Nanobody substitutions at the surface of a DUF2190 family protein

The target is a DUF2190 family protein from Comamonadaceae, and the sequence used may be one domain of it. The binding site is made mostly of loops, with some strand and a little helix. The binder is a nanobody of 114 residues. All structures and outcomes here are model predictions; none comes from an experiment.

Target sequence: MTALNKDRTTPQRAADLVADPLAAGVVIFAGSMYVLDGLGNATPATADAAKPVRAVARKRSVQAEGDEQCDGAIGCFRFDNSEGGTAITRVHIGANAFAIDDQTVANAGTCIAGVILDVDEQGVWVRIGTRVPVEAGLAP

Starting nanobody: QVQLVETGGGLVQPGGSLRLSCTASGFTFSTKLMTWYRQAPGKQRELVAVISSNGKNTNYTDSVRGRFTISRDNTKNMVYLQMNSLKPEDTAVYYCNVIDNKSWGQGTQVTVSS

Predicted starting complex, target first:
């Protein structure tokens, strides 16, 4: 094992674009949040999902129609806000958002969507698809 | 219309235990996440715990983790909060709610005091 003594051609790819195999029987809509199931296959985000949101689908994918993968994007996206006590407000900026369906986020839940970057009357901006460096606990 | 009825509160000494119950109606209970909140005098209502619709996933605020346990019974439309090792700072009115809901029940008072 030796340090370089000449230039290296290091392979590169876009960091914010992913492709994941589709789980059997799923439909994933463009613009939706999705998770990877226990086999690493893409399935729509739900409030009961066991894993954090993987990415946002860039286009519609329908496994039964022969689609083999979901094309996803990692980045900052705006989703619908939940209502009532779970509604995200400015006090939650910097805490985790939780997916309660494939387009809606809340300040409480079990399926982490990502870090809350901003909130306004149009919705909640969430950093999707990066590992959250803080604990998954609920903000008080 | 959503209806939430909290029971089980009371006066308990530090280190004691209480079990809160919540009866829920007016929605399809088995498909919704359920939450517990508390509000101490002069403070804002804060989240305490959340449980997934099938009961398999839970989350807690740090101050109660390891001491409180949320559970649910989908056959009875009930959610529970088992509170152990109670401290004076747990004194509050406790409320349950369904996720994404604007209305509140009456709550149940928990007082931890010697």
């Amino acid at each position: 094992m030796t340090a370089l003594n000449k230039d290296r051609t290091t392979p590169q790819r876009a960091a914010d674009l992913v492709a994941d195999p589709l789980a059997a029987g799923v439909v994933i809509f463009a613009g939706s949040m999705y998770v990877l199931d226990g086999l690493g296959n893409a399935t729509p985000a739900t409030a009961d999902a066991a894993k954090p949101v993987r990415a946002v689908a860039r286009k519609r994918s329908v496994q039964a129609e022969g689609d083999e993968q979901c094309d996803g994007a990692i980045g900052c996206f705006r989703f619908d806000n939940s209502e009532g006590g779970t509604a995200i407000t400015r006090v939650h900026i910097g805490a985790n958002a939780f997916a309660i369906d494939d387009q809606t986020v809340a300040n409480a839940g079990t399926c982490i969507a990502g870090v809350i970057l901003d909130v306004d009357e149009q919705g909640v901006w969430v950093r999707i698809g990066t590992r959250v460096p803080v604990e998954a606990g609920l903000a008080p | 219309q959503v209806q939430l009825v909290e029971t089980g509160g009371g006066l308990v000494q530090p280190g004691g235990s209480l079990r809160l119950s919540c009866t829920a109606s007016g929605f399809t209970f088995s498909t919704k996440l359920m939450t517990w909140y508390r509000q101490a005098p002069g403070k804002q209502r804060e989240l305490v715990a959340v449980i997934s619709s099938n009961g398999k996933n839970t989350n807690y605020t740090d101050s109660v983790r390891g001491r409180f346990t949320i559970s649910r019974d989908n056959t009875k439309n009930m959610v529970y909060l088992q509170m152990n090792s109670l401290k004076p700072e747990d004194t509050a009115v406790y409320y349950c709610n369904v996720i994404d809901n604007k209305s509140w029940g009456q709550g149940t008072q928990v007082t931890v005091s010697s």

Numbering is sequential along each chain, not by an antibody scheme. Substitutions are always in the nanobody, and the partners they touch are always in the target. Each variant is built on and compared with the baseline, the best design so far.

1. S52N replaces a CDR2 serine that only grazes target Asp48 and Thr110. The substitution is predicted to be harmless but no help, so the baseline stands. Asparagine brushes the same residues just as lightly, apparently finding no use for its amide.

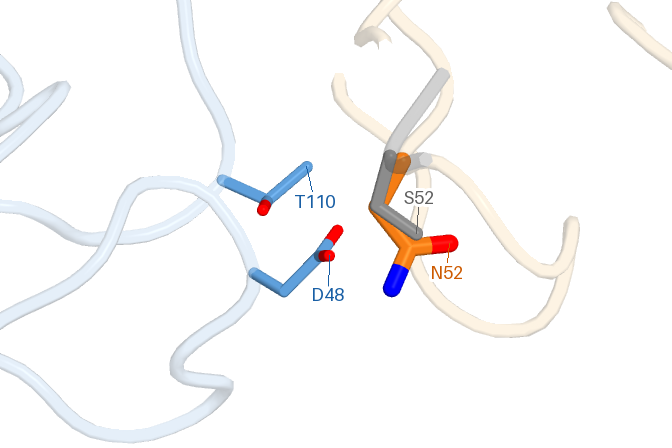
S52N near target Asp48 and Thr110, with the old side chain gray, the new one orange and target residues blue. Only one of the repeated predictions is pictured each time, with dashes for its possible hydrogen bonds; the text follows the consensus of the predictions, so the two can differ.

2. K102Y replaces a CDR3 lysine that lies against target Glu83 and Gly84 and forms a salt bridge with the glutamate. The change is predicted to be helpful and enters the baseline. Tyrosine keeps the packing without the salt bridge. Elsewhere, binder Asn101 gains a backbone hydrogen bond with Gly85, binder Tyr37 trades packing on Gly85 for a hydrogen bond to Asn107, and binder Asp100 no longer sits close to the like charge of Glu83. The ring may help seat CDR3 along this glycine-rich loop.

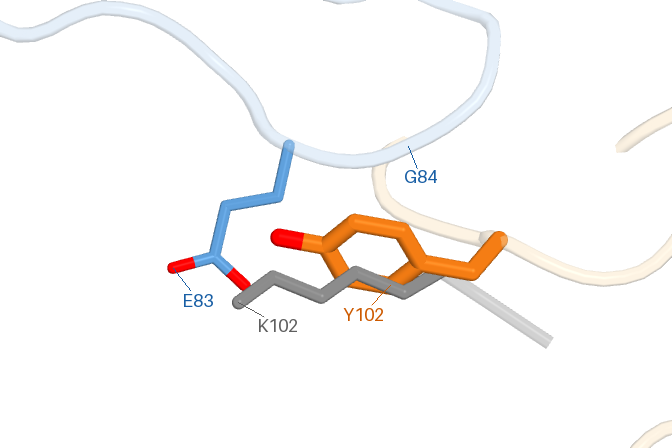
K102Y beside target Glu83 and Gly84.

3. N59Y and I99V come together. In CDR2, Asn59 hydrogen-bonds to the backbone of target Gly109; in CDR3, Ile99 rests on target Thr86 and Ile100. Predicted to be helpful, both are carried forward. Tyr59 gives up the hydrogen bond to lie against Phe98, while Val99 keeps only Ile100. Binder Leu47 also reaches Phe98, and binder Val50 adds Ala108 and Thr110, though binder Asp100 leaves Ser82. Broader nonpolar packing is a plausible cause, but neither substitution is tested alone.

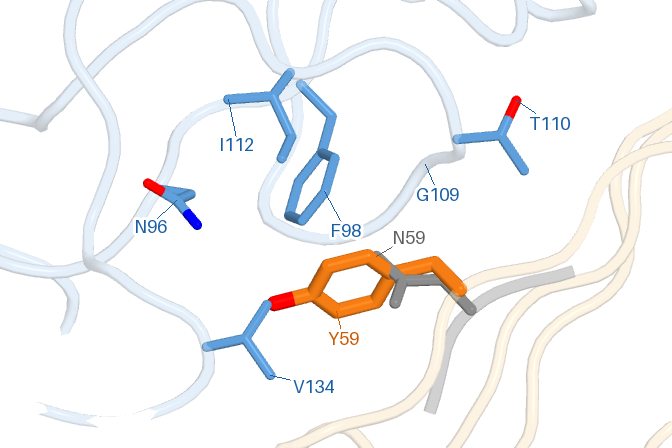
N59Y with target Phe98, Gly109, Thr110 and Ile112.

4. V98I and D100L both alter CDR3. Val98 scarcely reaches target Thr86, whereas Asp100 lies against Glu83, hydrogen-bonds to its backbone and uses its own backbone to bond with Thr86. The pair is predicted to be very harmful and is dropped. Ile98 has no consistent partner, and Leu100 touches only Ser82. The lost hydrogen bonds may explain the decline, although either substitution could have disturbed the loop.

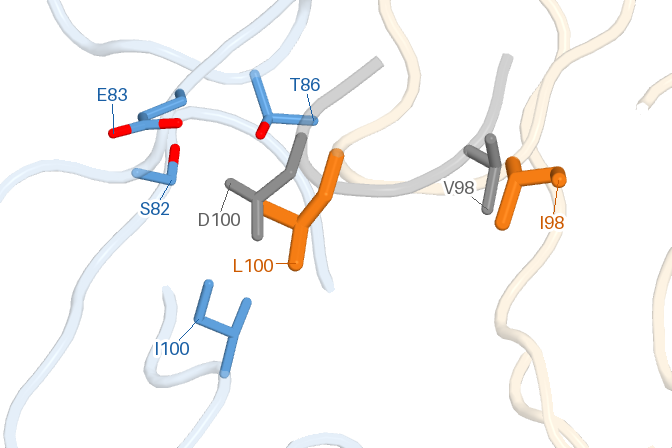
V98I and D100L near target Ser82, Glu83, Thr86 and Ile100.

5. L33N changes a CDR1 leucine that sits against target Gly109. This substitution is predicted to be severely harmful, and leucine stays. The variant has no reliable docked arrangement from which to read contacts. A polar amide is probably a poor substitute where a nonpolar side chain covers the target surface.

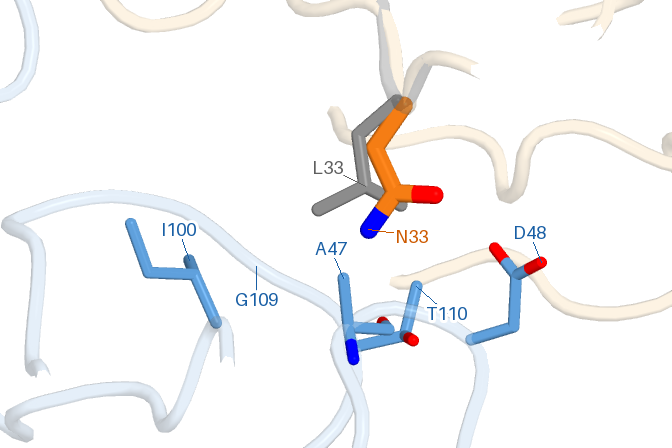
L33N, laid onto the baseline pose, near target Ala47, Ile100 and Gly109.

6. N57D and Y102E introduce two acids. Asn57 in CDR2 hydrogen-bonds to the backbone of target Asp48 and touches Ala50 and Thr110; Tyr102 covers Glu83 and Gly84. The variant is set aside, as the combination is predicted to be strongly harmful. Asp57 retains only Ala50, Glu102 retains only Gly84, and binder Ser52 loses its contact with Asp48. Each new carboxylate is near a target acid, so repulsion is likely at one or both places. Aspartate also lacks the amide that can donate to a backbone carbonyl.

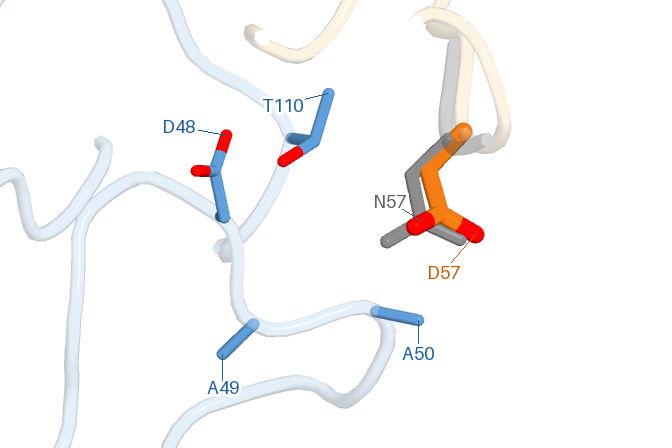
N57D beside target Asp48, Ala50 and Thr110.

7. T35L and S52I enlarge two small residues: Thr35 in CDR1, which skims target Ala108, and Ser52, which now rests on Asp48. Together they are predicted to be very harmful, and neither is kept. Leu35 reaches Thr86, and Ile52 meets Asp48 and Thr110. However, binder Tyr37 loses its bond to Asn107, binder Leu47 leaves Phe98, and binder Val50 leaves Ala108. The added bulk may prop the surfaces apart.

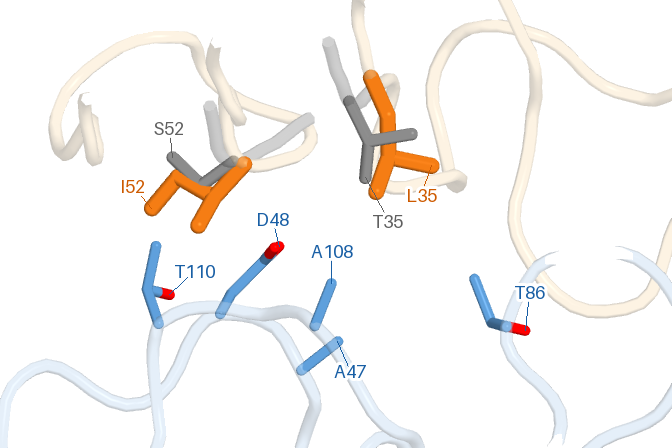
T35L and S52I among target Asp48, Thr86, Ala108 and Thr110.

8. D100K and Y102K put lysines in place of Asp100, bonded to target Glu83 and Thr86, and Tyr102, packed against Glu83 and Gly84. The predicted effect is harmless, with no gain to displace the baseline. Lys100 keeps the backbone bond to Thr86 and Lys102 touches Gly84, but neither forms a salt bridge with Glu83. Since Tyr102 earlier outdid lysine, the two substitutions may offset each other.

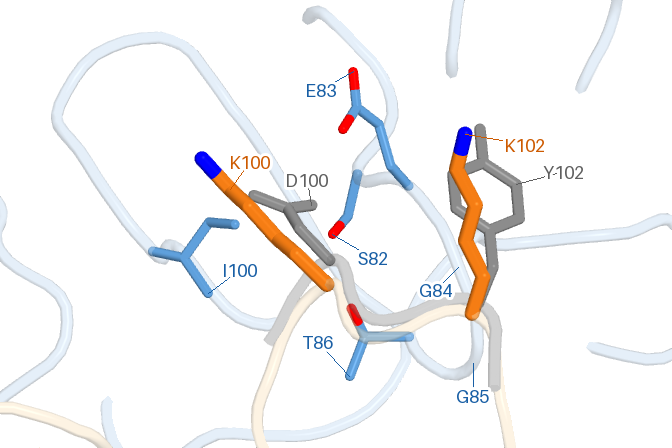
D100K and Y102K along target Glu83, Gly84, Gly85 and Thr86.

9. Y102F removes the hydroxyl from the ring lying on target Glu83 and Gly84. This is predicted to be harmless, and the baseline keeps tyrosine. Phenylalanine makes the same contacts, suggesting that the hydroxyl contributes little.

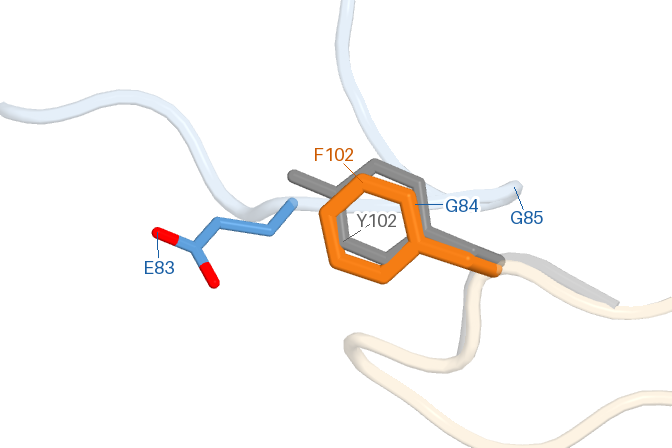
Y102F beside target Glu83, Gly84 and Gly85.

10. L33Y and V98L replace the leucine on target Gly109 and the valine at the fringe of Thr86. The pair is predicted to be highly harmful and goes no further. No dependable pose emerges, so contacts cannot explain the result. Tyr33 may be hard to accommodate, or Leu98 may distort the base of CDR3.

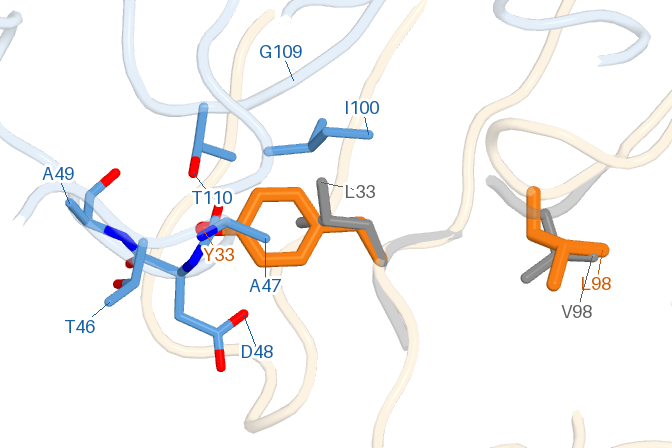
L33Y and V98L, laid onto the baseline pose, near target Ala47, Asp48, Ile100 and Gly109.

11. V50I and N101D alter Val50 in CDR2, which nestles against target Ala108, Gly109 and Thr110, and Asn101, whose backbone pairs with that of Gly85. The baseline holds, because this combination is predicted to be very harmful. The variant's placement on the target is uncertain. An extra methyl group could crowd the close fit at position 50, or the new charge could be unwelcome near the loop bearing Glu83.

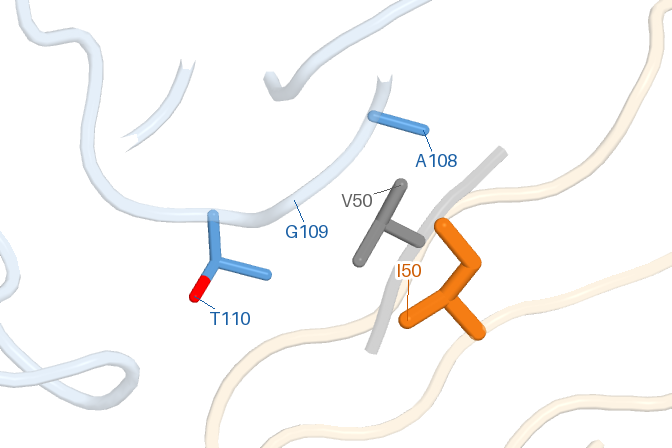
V50I against target Ala108, Gly109 and Thr110.

12. D100S shortens the aspartate that bonds to target Glu83 and Thr86. Predicted to be harmless without being an improvement, it is not adopted. Serine loses the bond to the Glu83 backbone but still touches that residue and keeps its own backbone bond to Thr86. The carboxylate therefore seems dispensable.

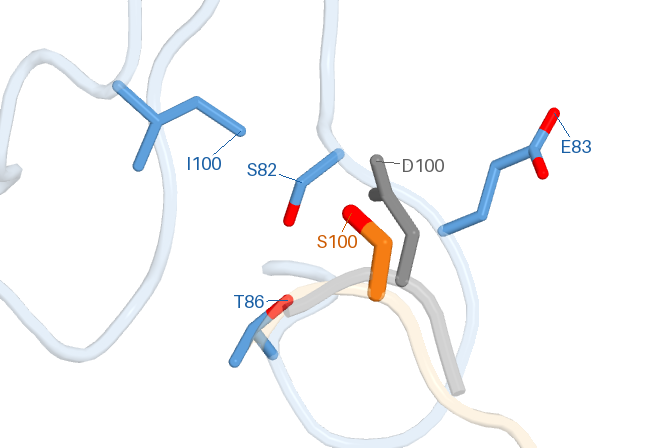
D100S near target Ser82, Glu83 and Thr86.

13. V50I and S53H are combined in CDR2. Val50 contacts target Ala108 through Thr110, and Ser53 hydrogen-bonds to Asp48 through both backbone and side chain. This variant is predicted to be severely harmful and is discarded. It does not settle into a credible pose. Both poor results with Ile50 cast suspicion on it, though it never appears alone, and histidine could itself disrupt the bonds to Asp48.

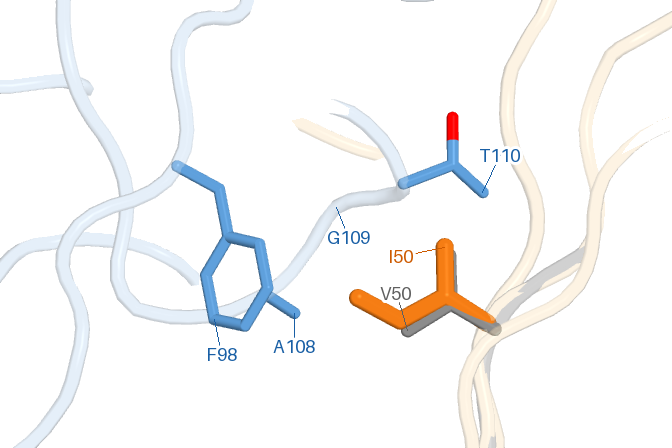
V50I, laid onto the baseline pose, near target Phe98, Ala108, Gly109 and Thr110.

14. L33F and D100N replace the leucine touching target Gly109 and the aspartate bonded to Glu83 and Thr86. The pair is predicted to be helpful and becomes the baseline. Phe33 spreads across target Ala47, Ile100, Ala108 and Gly109, while Asn100 preserves the aspartate's contacts without its charge. Fuller nonpolar packing and less charge near Glu83 could both contribute. The contrast with variant 10 points to the tyrosine hydroxyl or Leu98 there, rather than to ring size.

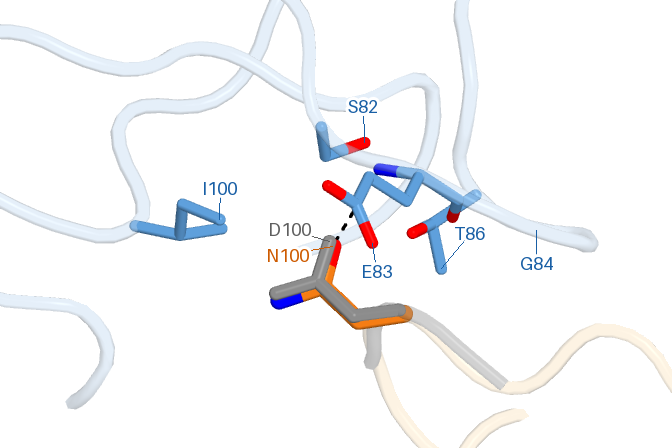
D100N beside target Ser82, Glu83, Gly84 and Thr86.

15. F33L and N100P change the ring spanning target Ala47, Ile100, Ala108 and Gly109, and the asparagine bonded to Glu83 and Thr86. The result is predicted to be very harmful, leaving the baseline intact. Leu33 reaches only Ala47 and Gly109, and Pro100 makes just glancing contact. Binder Thr35, Tyr59 and Val99 also lose packing partners, although Tyr59 gains Thr110. Leucine served in earlier baselines, so proline, which has no backbone NH and restricts the loop, is the likelier problem.

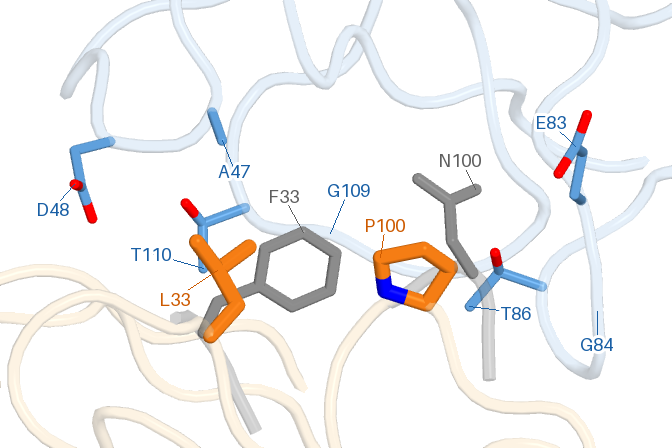
F33L and N100P near target Ala47, Glu83, Thr86 and Gly109.

16. S53Q and N57S replace the CDR2 residues that hydrogen-bond to target Asp48; Asn57 also touches Ala50 and Thr110. These substitutions are predicted to be strongly harmful and are not retained. The nanobody docks differently, with Gln53 bonded to the backbone of target Ala45 and Ser57 against Phe29. The original side chains probably help fix its position by holding Asp48.

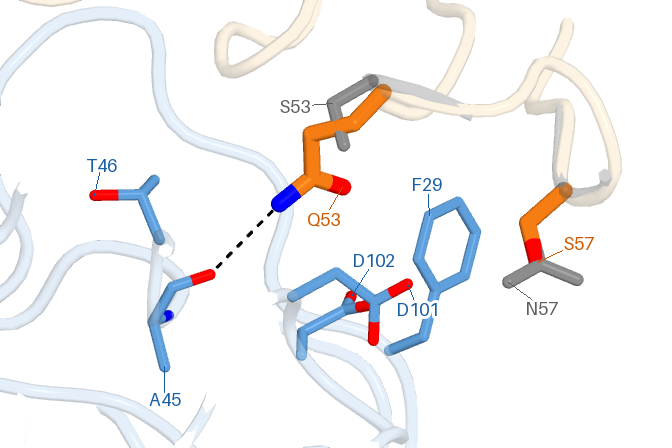
S53Q and N57S, with the old binder laid onto the new pose, near target Phe29, Ala45 and Thr46.

The best design is variant 14, which carries L33F, N59Y, I99V, D100N and K102Y. It is predicted to be far better than the start, and its interface is modelled with confidence.

Final nanobody: QVQLVETGGGLVQPGGSLRLSCTASGFTFSTKFMTWYRQAPGKQRELVAVISSNGKNTYYTDSVRGRFTISRDNTKNMVYLQMNSLKPEDTAVYYCNVVNNYSWGQGTQVTVSS

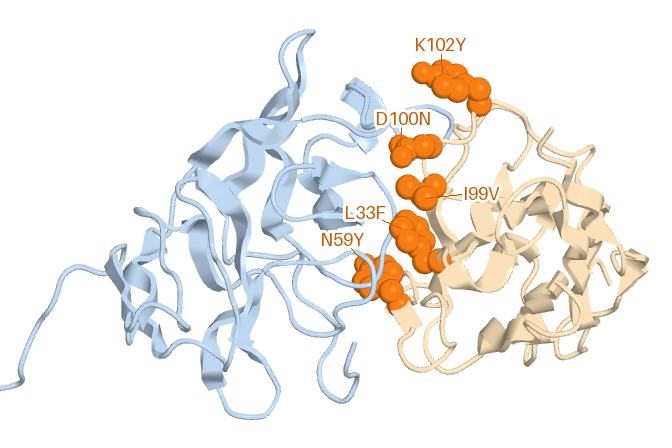
The final complex, with the target pale blue, the binder pale orange and side chains that differ from the start as orange spheres.

For this target, the predictions favor a nonpolar centre flanked by hydrogen bonds. In the centre, binder Phe33 covers target Ala47, Ile100, Ala108 and Gly109, and a compact Val50 fits against Ala108 through Thr110. Binder Leu47 and Tyr59 meet target Phe98, while binder Val99 rests on target Thr86 and Ile100. On one flank, the small polar binder residues Ser53 and Asn57 hold target Asp48. On the other, CDR3 follows target Glu83 through Thr86, with backbone hydrogen bonds from positions 100 and 101 and an aromatic ring at 102. Position 100 accepts several polar side chains, all of which keep the bond to Thr86.

The predictions argue against asparagine at binder position 33. More tentatively, since these changes came in pairs, they disfavor tyrosine at 33, added bulk at 35, 50, 53 or 98, isoleucine at 52, serine at 57, leucine or proline at 100, and new acids at 57, 101 or 102.